The target is the DUF2922 domain-containing protein from Lacticaseibacillus, and the binder is a nanobody, numbered here sequentially along its chain.

Target sequence: MNDSVQLRLIFATSDGARRTLSLSNISAKPSAETAEALMTTIANTNMFVSKGVVLYARPLEAWYVATTVEQIYQA

Starting nanobody, the first parent sequence: QVQLVESGGGLVQAGGSLRLSCAASGIIGDFFFTAWYRQDPGKQRALVARIFNADFPSYDDSVKGRFTISRDNAKNTVHLQMNSLKPEDTAVYYCNALGVVDLRNYWGQGTQVTVSS

Here is the predicted structure of the unmutated complex.
Amino acid sequence: MNDSVQLRLIFATSDGARRTLSLSNISAKPSAETAEALMTTIANTNMFVSKGVVLYARPLEAWYVATTVEQIYQA
Amino acid sequence: QVQLVESGGGLVQAGGSLRLSCAASGIIGDFFFTAWYRQDPGKQRALVARIFNADFPSYDDSVKGRFTISRDNAKNTVHLQMNSLKPEDTAVYYCNALGVVDLRNYWGQGTQVTVSS
């Protein structure tokens, strides 16, 4: 059983680039509302600065990422 | 059902070291921020150290250079290495984590750290 989910969160940096934060092995799919609130919490955290650039300055997008595997043969 | 369990507290002489551990009973990937707080008698809990995922540690100024927070996702544990302990570090220390699925804060039961002069 694999109840894990990957959540891909996309932010604008303070200098206008796009930066992805991936959260793997999450036990369930958070709602869009919860994902937005999480991203807002991250954006309001002042510990994510590198060389004067805020890495997670503004939430842009959130995605669930799923991988499907199908067995097509067995002896 | 998420549970956080602290260990590693105790009595130590000033200048000594302790390593606090926090074991999570759920999938640690559900916790984005993990942190250690302290509580002095009659006061509110205060942030000591926080770590984002396994990167980006942040510390209260009073412990910078002496304490190190780390997170081991494979073992579902968070640690606080406390070096150069001072009597002022005496407090109950609590493990804290933010659940990314539900945005709830989870707390451990606390572990006592006592530093004698």
């Amino acid at each position: 059983m694999n109840d894990s989910v990957q959540l891909r969160l996309i932010f604008a940096t303070s200098d206008g680039a796009r930066r992805t934060l991936s959260l793997s092995n999450i036990s369930a799919k958070p709602s869009a509302e919860t994902a937005e609130a999480l991203m807002t919490t991250i954006a309001n955290t002042n510990m994510f600065v590198s060389k004067g650039v805020v890495l997670y300055a503004r939430p842009l997008e959130a995605w669930y990422v799923a991988t499907t595997v199908e067995q097509i043969y067995q002896a | 059902q998420v549970q956080l369990v602290e260990s590693g507290g105790g009595l130590v002489q000033a200048g000594g070291s302790l390593r606090l551990s926090c074991a999570a009973s759920g999938i640690i990937g559900d916790f984005f921020f993990t942190a250690w707080y302290r509580q002095d008698p009659g006061k509110q809990r205060a942030l000591v150290a926080r770590i984002f995922n396994a990167d980006f540690p942040s510390y209260d100024d009073s412990v910078k250079g002496r304490f190190t927070i780390s997170r081991d996702n494979a073992k579902n544990t968070v640690h606080l290495q406390m070096n150069s302990l001072k009597p002022e570090d005496t407090a109950v220390y609590y493990c804290n984590a933010l659940g990314v699925v539900d945005l709830r804060n989870y707390w451990g039961q606390g572990t006592q750290v006592t530093v004698s002069s």

Every structure and every verdict on binding below was computed from predicted models; nothing was measured at the bench.

### R50F with S58L

The candidate carrying R50F and S58L was predicted to be weakened relative to the parent sequence, which stayed in place. Both positions lie in CDR2, where the binder's Arg50 and Ser58 each made only light contact with target Met47. The modelling gave no reliable placement for the new side chains, so their contacts cannot be described. One possible reason is that the pair removed a positive charge and a small polar group together, but the two effects cannot be separated.

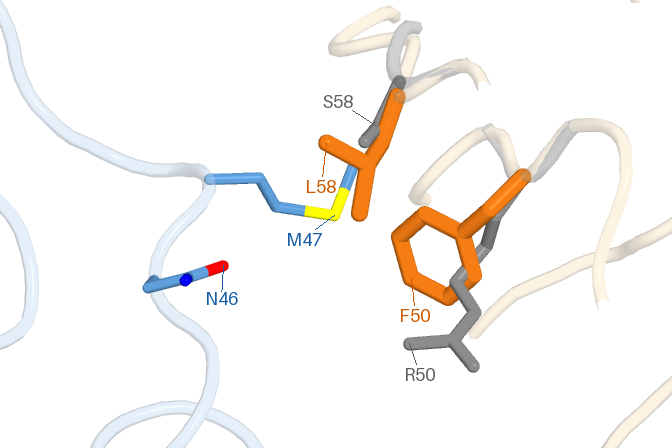
R50F and S58L beside target residues Asn46 and Met47, with the old side chains in gray, the new ones in orange, the target's residues in blue, and the variant laid onto the earlier design's pose. These views use one predicted model apiece and draw its polar contacts as dashes; the text goes by what most predictions agree on, which may be fewer bonds.

### F33Y

With F33Y, the binder's predicted hold on the target loosened, and the mutation was not kept. Phe33 sits in CDR1 and packed against target Thr45 and Phe48. Tyrosine keeps the aromatic ring but adds a polar hydroxyl. No dependable pose came out for Tyr33, so its new contacts are unknown. The likely reading is that this spot suited a plain phenylalanine ring and had little use for the extra group.

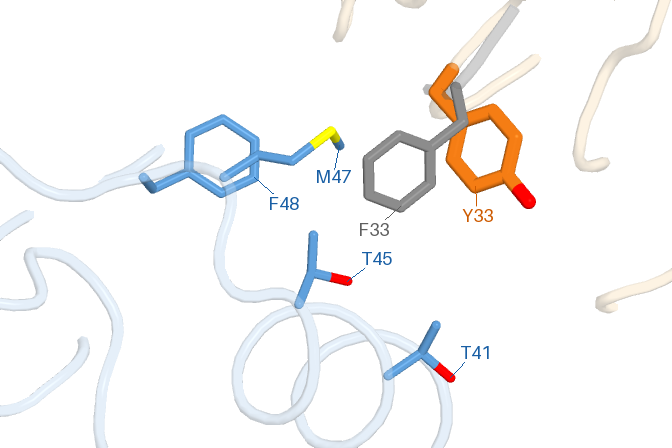
F33Y in CDR1, with target residues Thr41, Thr45, Met47 and Phe48.

### F52R

The F52R candidate looked like a worse binder than the parent sequence in the predictions, so Phe52 was retained. This CDR2 residue packed on target Leu21 and Phe48, both hydrophobic. Arginine put a long, charged side chain where an aromatic ring had been, and its position could not be modelled with confidence. A charge probably sat poorly against those greasy neighbors.

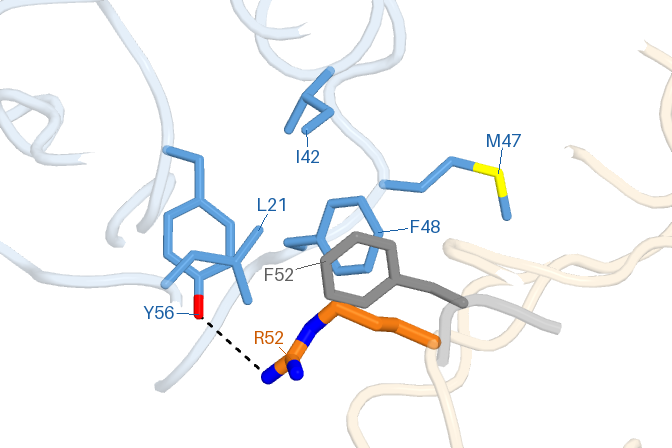
F52R in CDR2, with target residues Leu21, Ile42, Met47, Phe48 and Tyr56.

### I27V with F33W

I27V and F33W, both in CDR1, were tried together, and predicted binding was weakened relative to the parent sequence. Neither mutation was carried forward. Ile27 had packed on target Ser27, while Phe33 had packed on target Thr45 and Phe48. Where Val27 and Trp33 would settle remained unclear. Tryptophan is larger than phenylalanine and may have been too big for the space, but the shortening at position 27 could also have contributed.

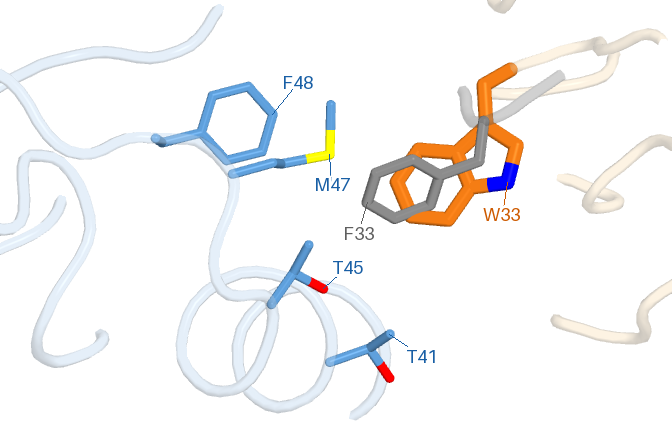
F33W in CDR1, with target residues Thr41, Thr45, Met47 and Phe48.

### F32L with L103G

With F32L in CDR1 and L103G in CDR3, the binder's predicted hold on the target tightened. Both mutations were carried into the new parent sequence. Leu32 kept all three of Phe32's contacts, with target Leu23, Leu38 and Ile42. Gly103 gave up Leu103's packing on target Ala37 and kept only a light touch on Thr34 and Leu38. Elsewhere, the binder's Leu98 began packing on target Leu38, while Asp30 no longer packed on target Ser27. Leucine evidently satisfied the hydrophobic patch without an aromatic ring, but the gain belongs to the pair, and neither mutation can claim it alone.

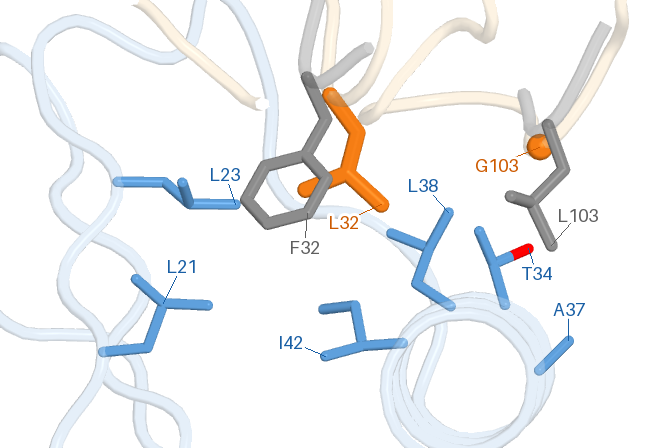
F32L and L103G, with target residues Leu21, Leu23, Thr34, Ala37, Leu38 and Ile42.

### V101L

The V101L candidate was predicted to be a worse binder than the parent sequence, and Val101 stayed. In CDR3, Val101 packed on target Ala28, and Leu101 did the same. The binder's Asp30 even gained packing on target Ile26. The listed contacts therefore do not explain the loss. Leucine's greater size may have been awkward here, though that is only a guess.

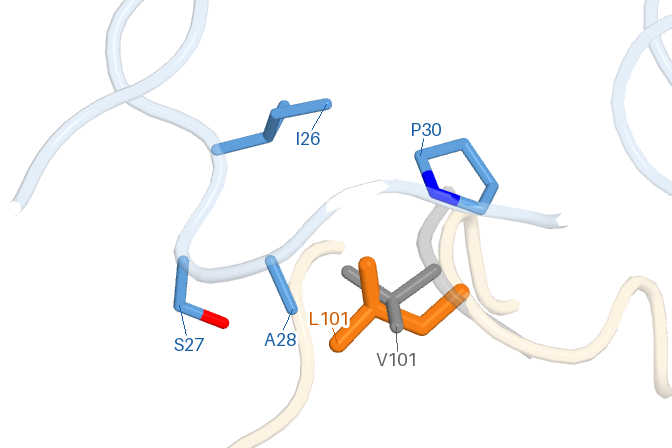
V101L in CDR3, with target residues Ile26, Ser27, Ala28 and Pro30.

### V100I

The V100I candidate was predicted to be improved relative to the parent sequence, and Ile100 was carried forward. Val100, in CDR3, had packed on target Leu23, Ile26 and Leu38. Ile100 kept the last two but was no longer seen packing on Leu23, so the contact list alone would not have forecast a gain. Isoleucine is slightly larger and more hydrophobic than valine, which plausibly suited these aliphatic neighbors. As a single change, this one can be credited directly.

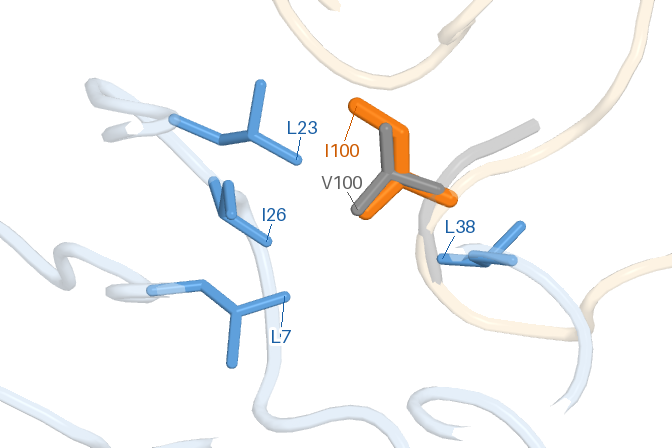
V100I in CDR3, with target residues Leu7, Leu23, Ile26 and Leu38.

### G29S with F52A

With G29S in CDR1 and F52A in CDR2, the binder's predicted hold on the target loosened by a wide margin, and both were dropped. Gly29 had no steady contact, whereas the Ser29 side chain hydrogen-bonded to the backbone of target Asn25 and also packed on that residue. Ala52 kept contact with target Phe48 but lost Leu21. The binder's Asp30 gained packing on target Ser27, while Leu32 lost Leu38, Phe33 lost Thr41 and Ser58 lost Met47. Loss of the bulky ring at position 52 is the likelier cause, though the pairing leaves that unproven.

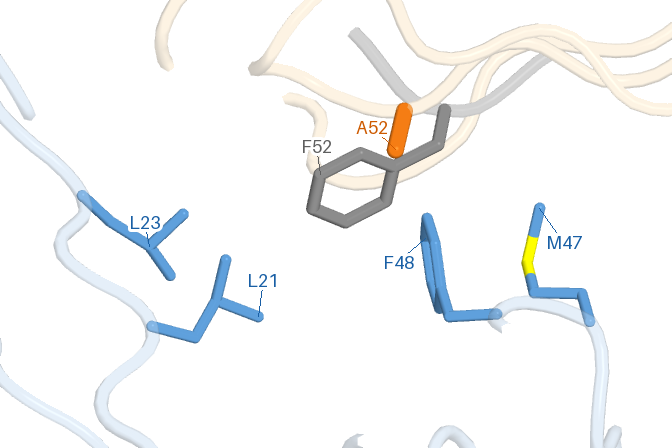
F52A in CDR2, with target residues Leu21, Leu23, Met47 and Phe48.

### D30E with F33N

The candidate with D30E and F33N, both in CDR1, looked like a far worse binder than the parent sequence by prediction. The parent was kept. Asp30 had hydrogen-bonded to target Ser27, and Phe33 had packed on target Thr41, Met47 and Phe48. Neither replacement could be placed reliably. Asparagine is polar and lacks the ring, so it was probably a poor substitute at position 33. Glutamate keeps the charge on a longer side chain, and its share of the loss is unknown.

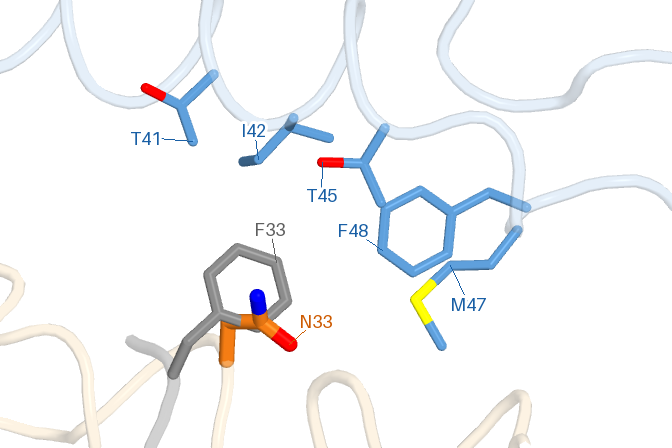
F33N in CDR1, with target residues Thr41, Ile42, Thr45, Met47 and Phe48.

### L32N

L32N was predicted to be greatly weakened relative to the parent sequence, so Leu32 remained. This CDR1 leucine had packed on target Leu23, Leu38 and Ile42; Asn32 kept only Leu23. Nearby, the binder's Phe33 picked up Leu38 but lost Thr41, and Phe52 picked up Leu23. Those new contacts did not make up the difference. A polar amide was probably a bad match for three aliphatic side chains.

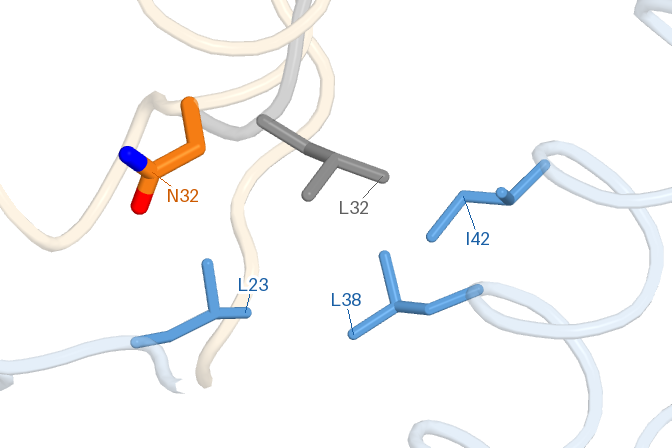
L32N in CDR1, with target residues Leu23, Leu38 and Ile42.

### V101L, on the newer parent

With V101L tried again, now alongside Leu32, Ile100 and Gly103, the binder's predicted hold on the target loosened. Val101 was retained. As before, both the old and the new side chain packed on target Ala28, and no other contact change was recorded. The contacts again leave the result unexplained, although leucine's extra bulk remains a possible reason.

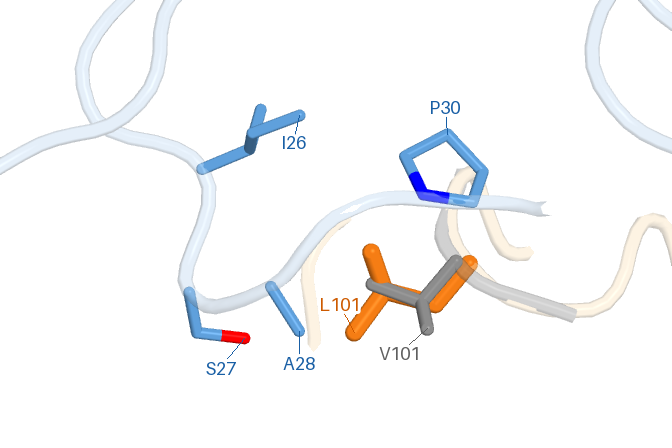
V101L in CDR3 on the newer parent, with target residues Ile26, Ser27, Ala28 and Pro30.

### G29P with F33R

The candidate with G29P and F33R, both in CDR1, looked like a much worse binder than the parent sequence in the predictions, and neither mutation was kept. Gly29 had no steady contact to lose, but Phe33 had packed on target Thr41, Met47 and Phe48. The models did not settle on a trustworthy pose for either new residue. Replacing the ring with a charged chain probably hurt, while proline's effect on the loop cannot be judged separately.

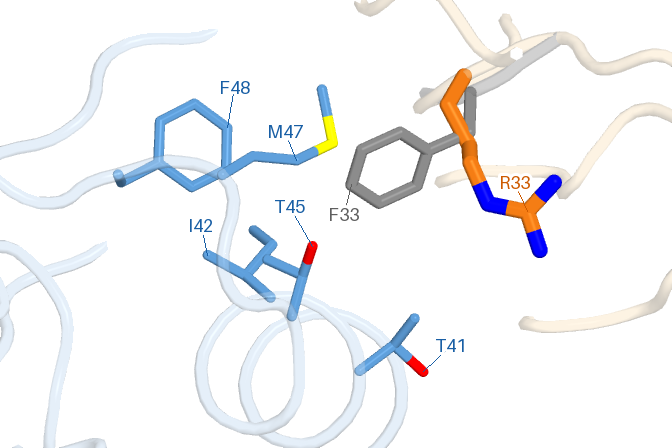
F33R in CDR1, with target residues Thr41, Ile42, Thr45, Met47 and Phe48, the variant laid onto the earlier design's pose.

### L32I with S58T

L32I in CDR1 and S58T in CDR2 together were predicted to leave binding far weaker than in the parent sequence, which stood unchanged. Ile32 still packed on target Leu23 and Ile42 but lost Leu38, and the binder's Ile100 lost that same residue. Thr58 kept Ser58's packing on target Met47. Isoleucine is as hydrophobic as leucine but branched differently, so shape may have mattered at position 32. The pairing prevents a firm assignment.

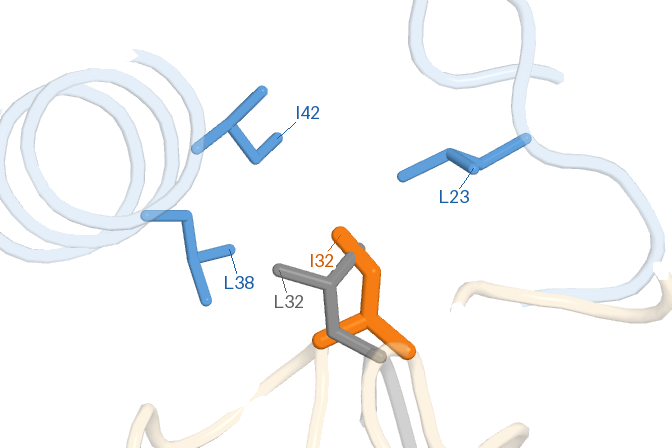
L32I in CDR1, with target residues Leu23, Leu38 and Ile42.

### D30T with R50P

With D30T in CDR1 and R50P in CDR2, the binder's predicted hold on the target loosened greatly, and the parent sequence was kept. Thr30 lost Asp30's hydrogen bond to target Ser27 and only grazed that residue. Pro50 kept Arg50's packing on target Met47 and added Phe48. The binder's Leu47 also gained Met47, Phe52 gained Tyr56, and the Ser58 side chain hydrogen-bonded to the backbone of Met47, while Phe33 lost Met47. More contacts in CDR2 did not rescue the candidate. Both mutations removed a charge, which may be part of the reason.

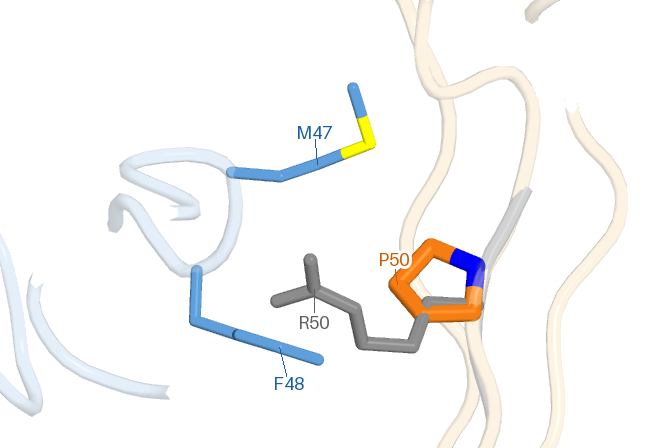
R50P in CDR2, with target residues Met47 and Phe48, the old binder laid onto the new pose.

### G29S with P57T

The candidate with G29S in CDR1 and P57T in CDR2 looked like a better binder than the parent sequence in the predictions, and both mutations were carried forward. Ser29 again used its side chain to hydrogen-bond to the backbone of target Asn25 and packed on that residue, where Gly29 had offered nothing steady. Thr57 lightly touched target Met47. The binder's Asp30 gained packing on target Ser27, Phe52 on Leu23 and Phe56 on Leu55, while Ser58 lost Met47. The new polar contact at position 29 is a plausible contributor, but the credit is shared with P57T.

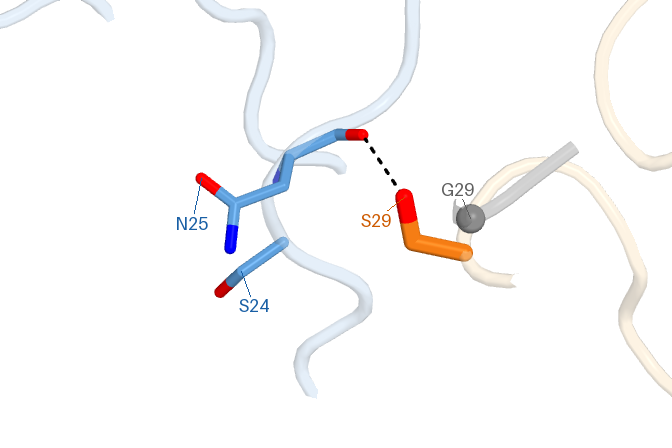
G29S in CDR1, with target residues Ser24 and Asn25.

### F56Y with I100V

F56Y in CDR2 and I100V in CDR3 were predicted to weaken binding relative to the parent sequence, so neither was adopted. Tyr56 kept Phe56's packing on target Met47, Phe48 and Leu55, and Val100 kept Ile100's packing on Leu23, Ile26 and Leu38. The only recorded loss was the packing of the binder's Ser29 on target Asn25. These contacts explain little, though valine's smaller hydrophobic surface may have contributed.

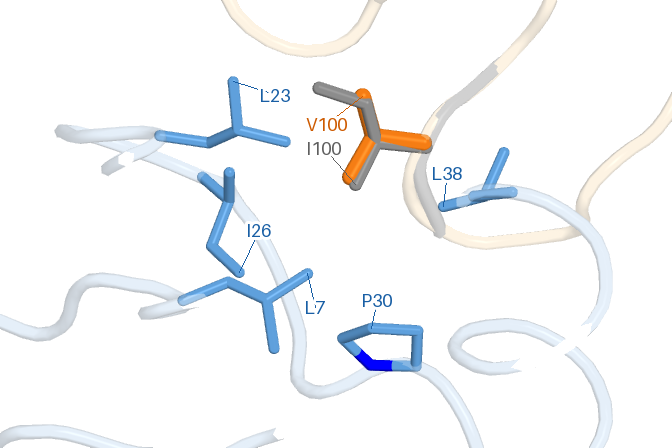
I100V in CDR3, with target residues Leu7, Leu23, Ile26, Pro30 and Leu38.

### R50M with G99M

With R50M in CDR2 and G99M in CDR3, the binder's predicted hold on the target loosened sharply, and the parent sequence was retained. Arg50 had packed on target Met47, and Gly99 had lightly touched target Leu38. No credible placement emerged for either methionine. Losing the charge at position 50 and adding bulk at position 99 are both possible causes, and the pair cannot separate them.

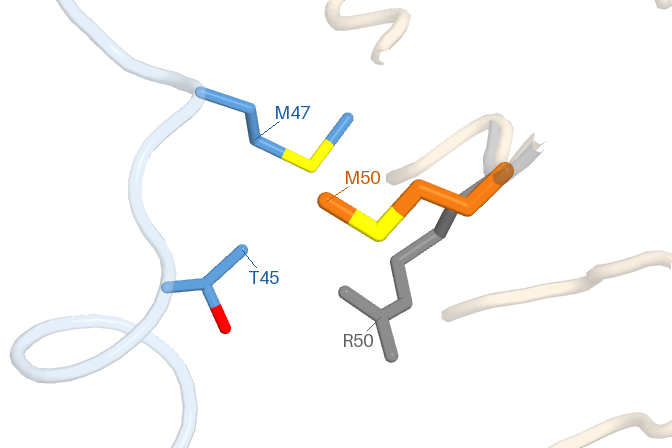
R50M in CDR2, with target residues Thr45 and Met47, the variant laid onto the earlier design's pose.

### The final design

The best candidate was the parent sequence formed with G29S and P57T, which also carried F32L, V100I and L103G. It was predicted to bind far better than the starting nanobody.

Final sequence: QVQLVESGGGLVQAGGSLRLSCAASGIISDFLFTAWYRQDPGKQRALVARIFNADFTSYDDSVKGRFTISRDNAKNTVHLQMNSLKPEDTAVYYCNALGIVDGRNYWGQGTQVTVSS

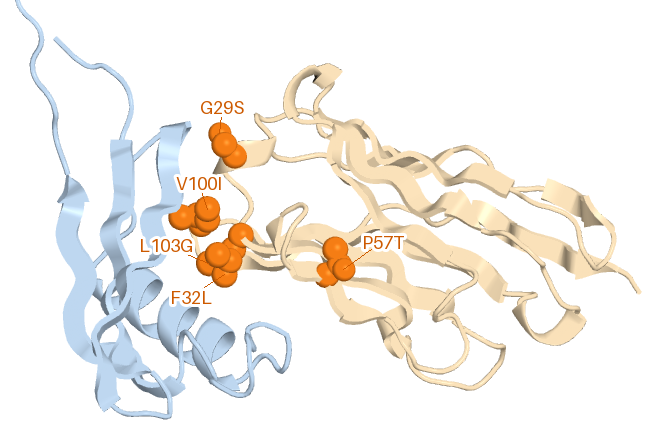
The whole final complex, with the target in pale blue, the binder in pale orange, and the side chains that differ from the start as orange spheres.

### What this target wants from a binder

The predictions favor a hydrophobic core built from CDR1, CDR2 and CDR3, with a few polar contacts at its edge. Position 32 favors leucine against target Leu23, Leu38 and Ile42. Asparagine alone was much worse there, and isoleucine also fared badly, though paired with S58T. Position 33 favors phenylalanine: tyrosine failed alone, and tryptophan, asparagine and arginine failed in pairs. Position 52 also favors phenylalanine, since arginine failed alone and alanine failed beside G29S.

In CDR3, position 100 favors isoleucine over valine, a preference shown by the single change and consistent with the later paired reversal. Position 101 favors valine, as leucine was worse on two different parents. Glycine at 103 is supported only together with F32L.

At the polar edge, aspartate at position 30 is worth keeping for its hydrogen bonding to target Ser27, and arginine at position 50 for its place beside Met47. Every replacement at either position was predicted to be worse, but always with a second mutation present. Serine at 29 offers a hydrogen bond to the backbone of target Asn25; it appeared in one poor pair and one good one, so its own value remains likely rather than shown.

The predictions advise against putting charged or polar side chains in the hydrophobic core, and against assuming that a similar or larger hydrophobic residue will fit. They also caution against judging a candidate by its contacts alone, because some losing candidates kept or even gained them.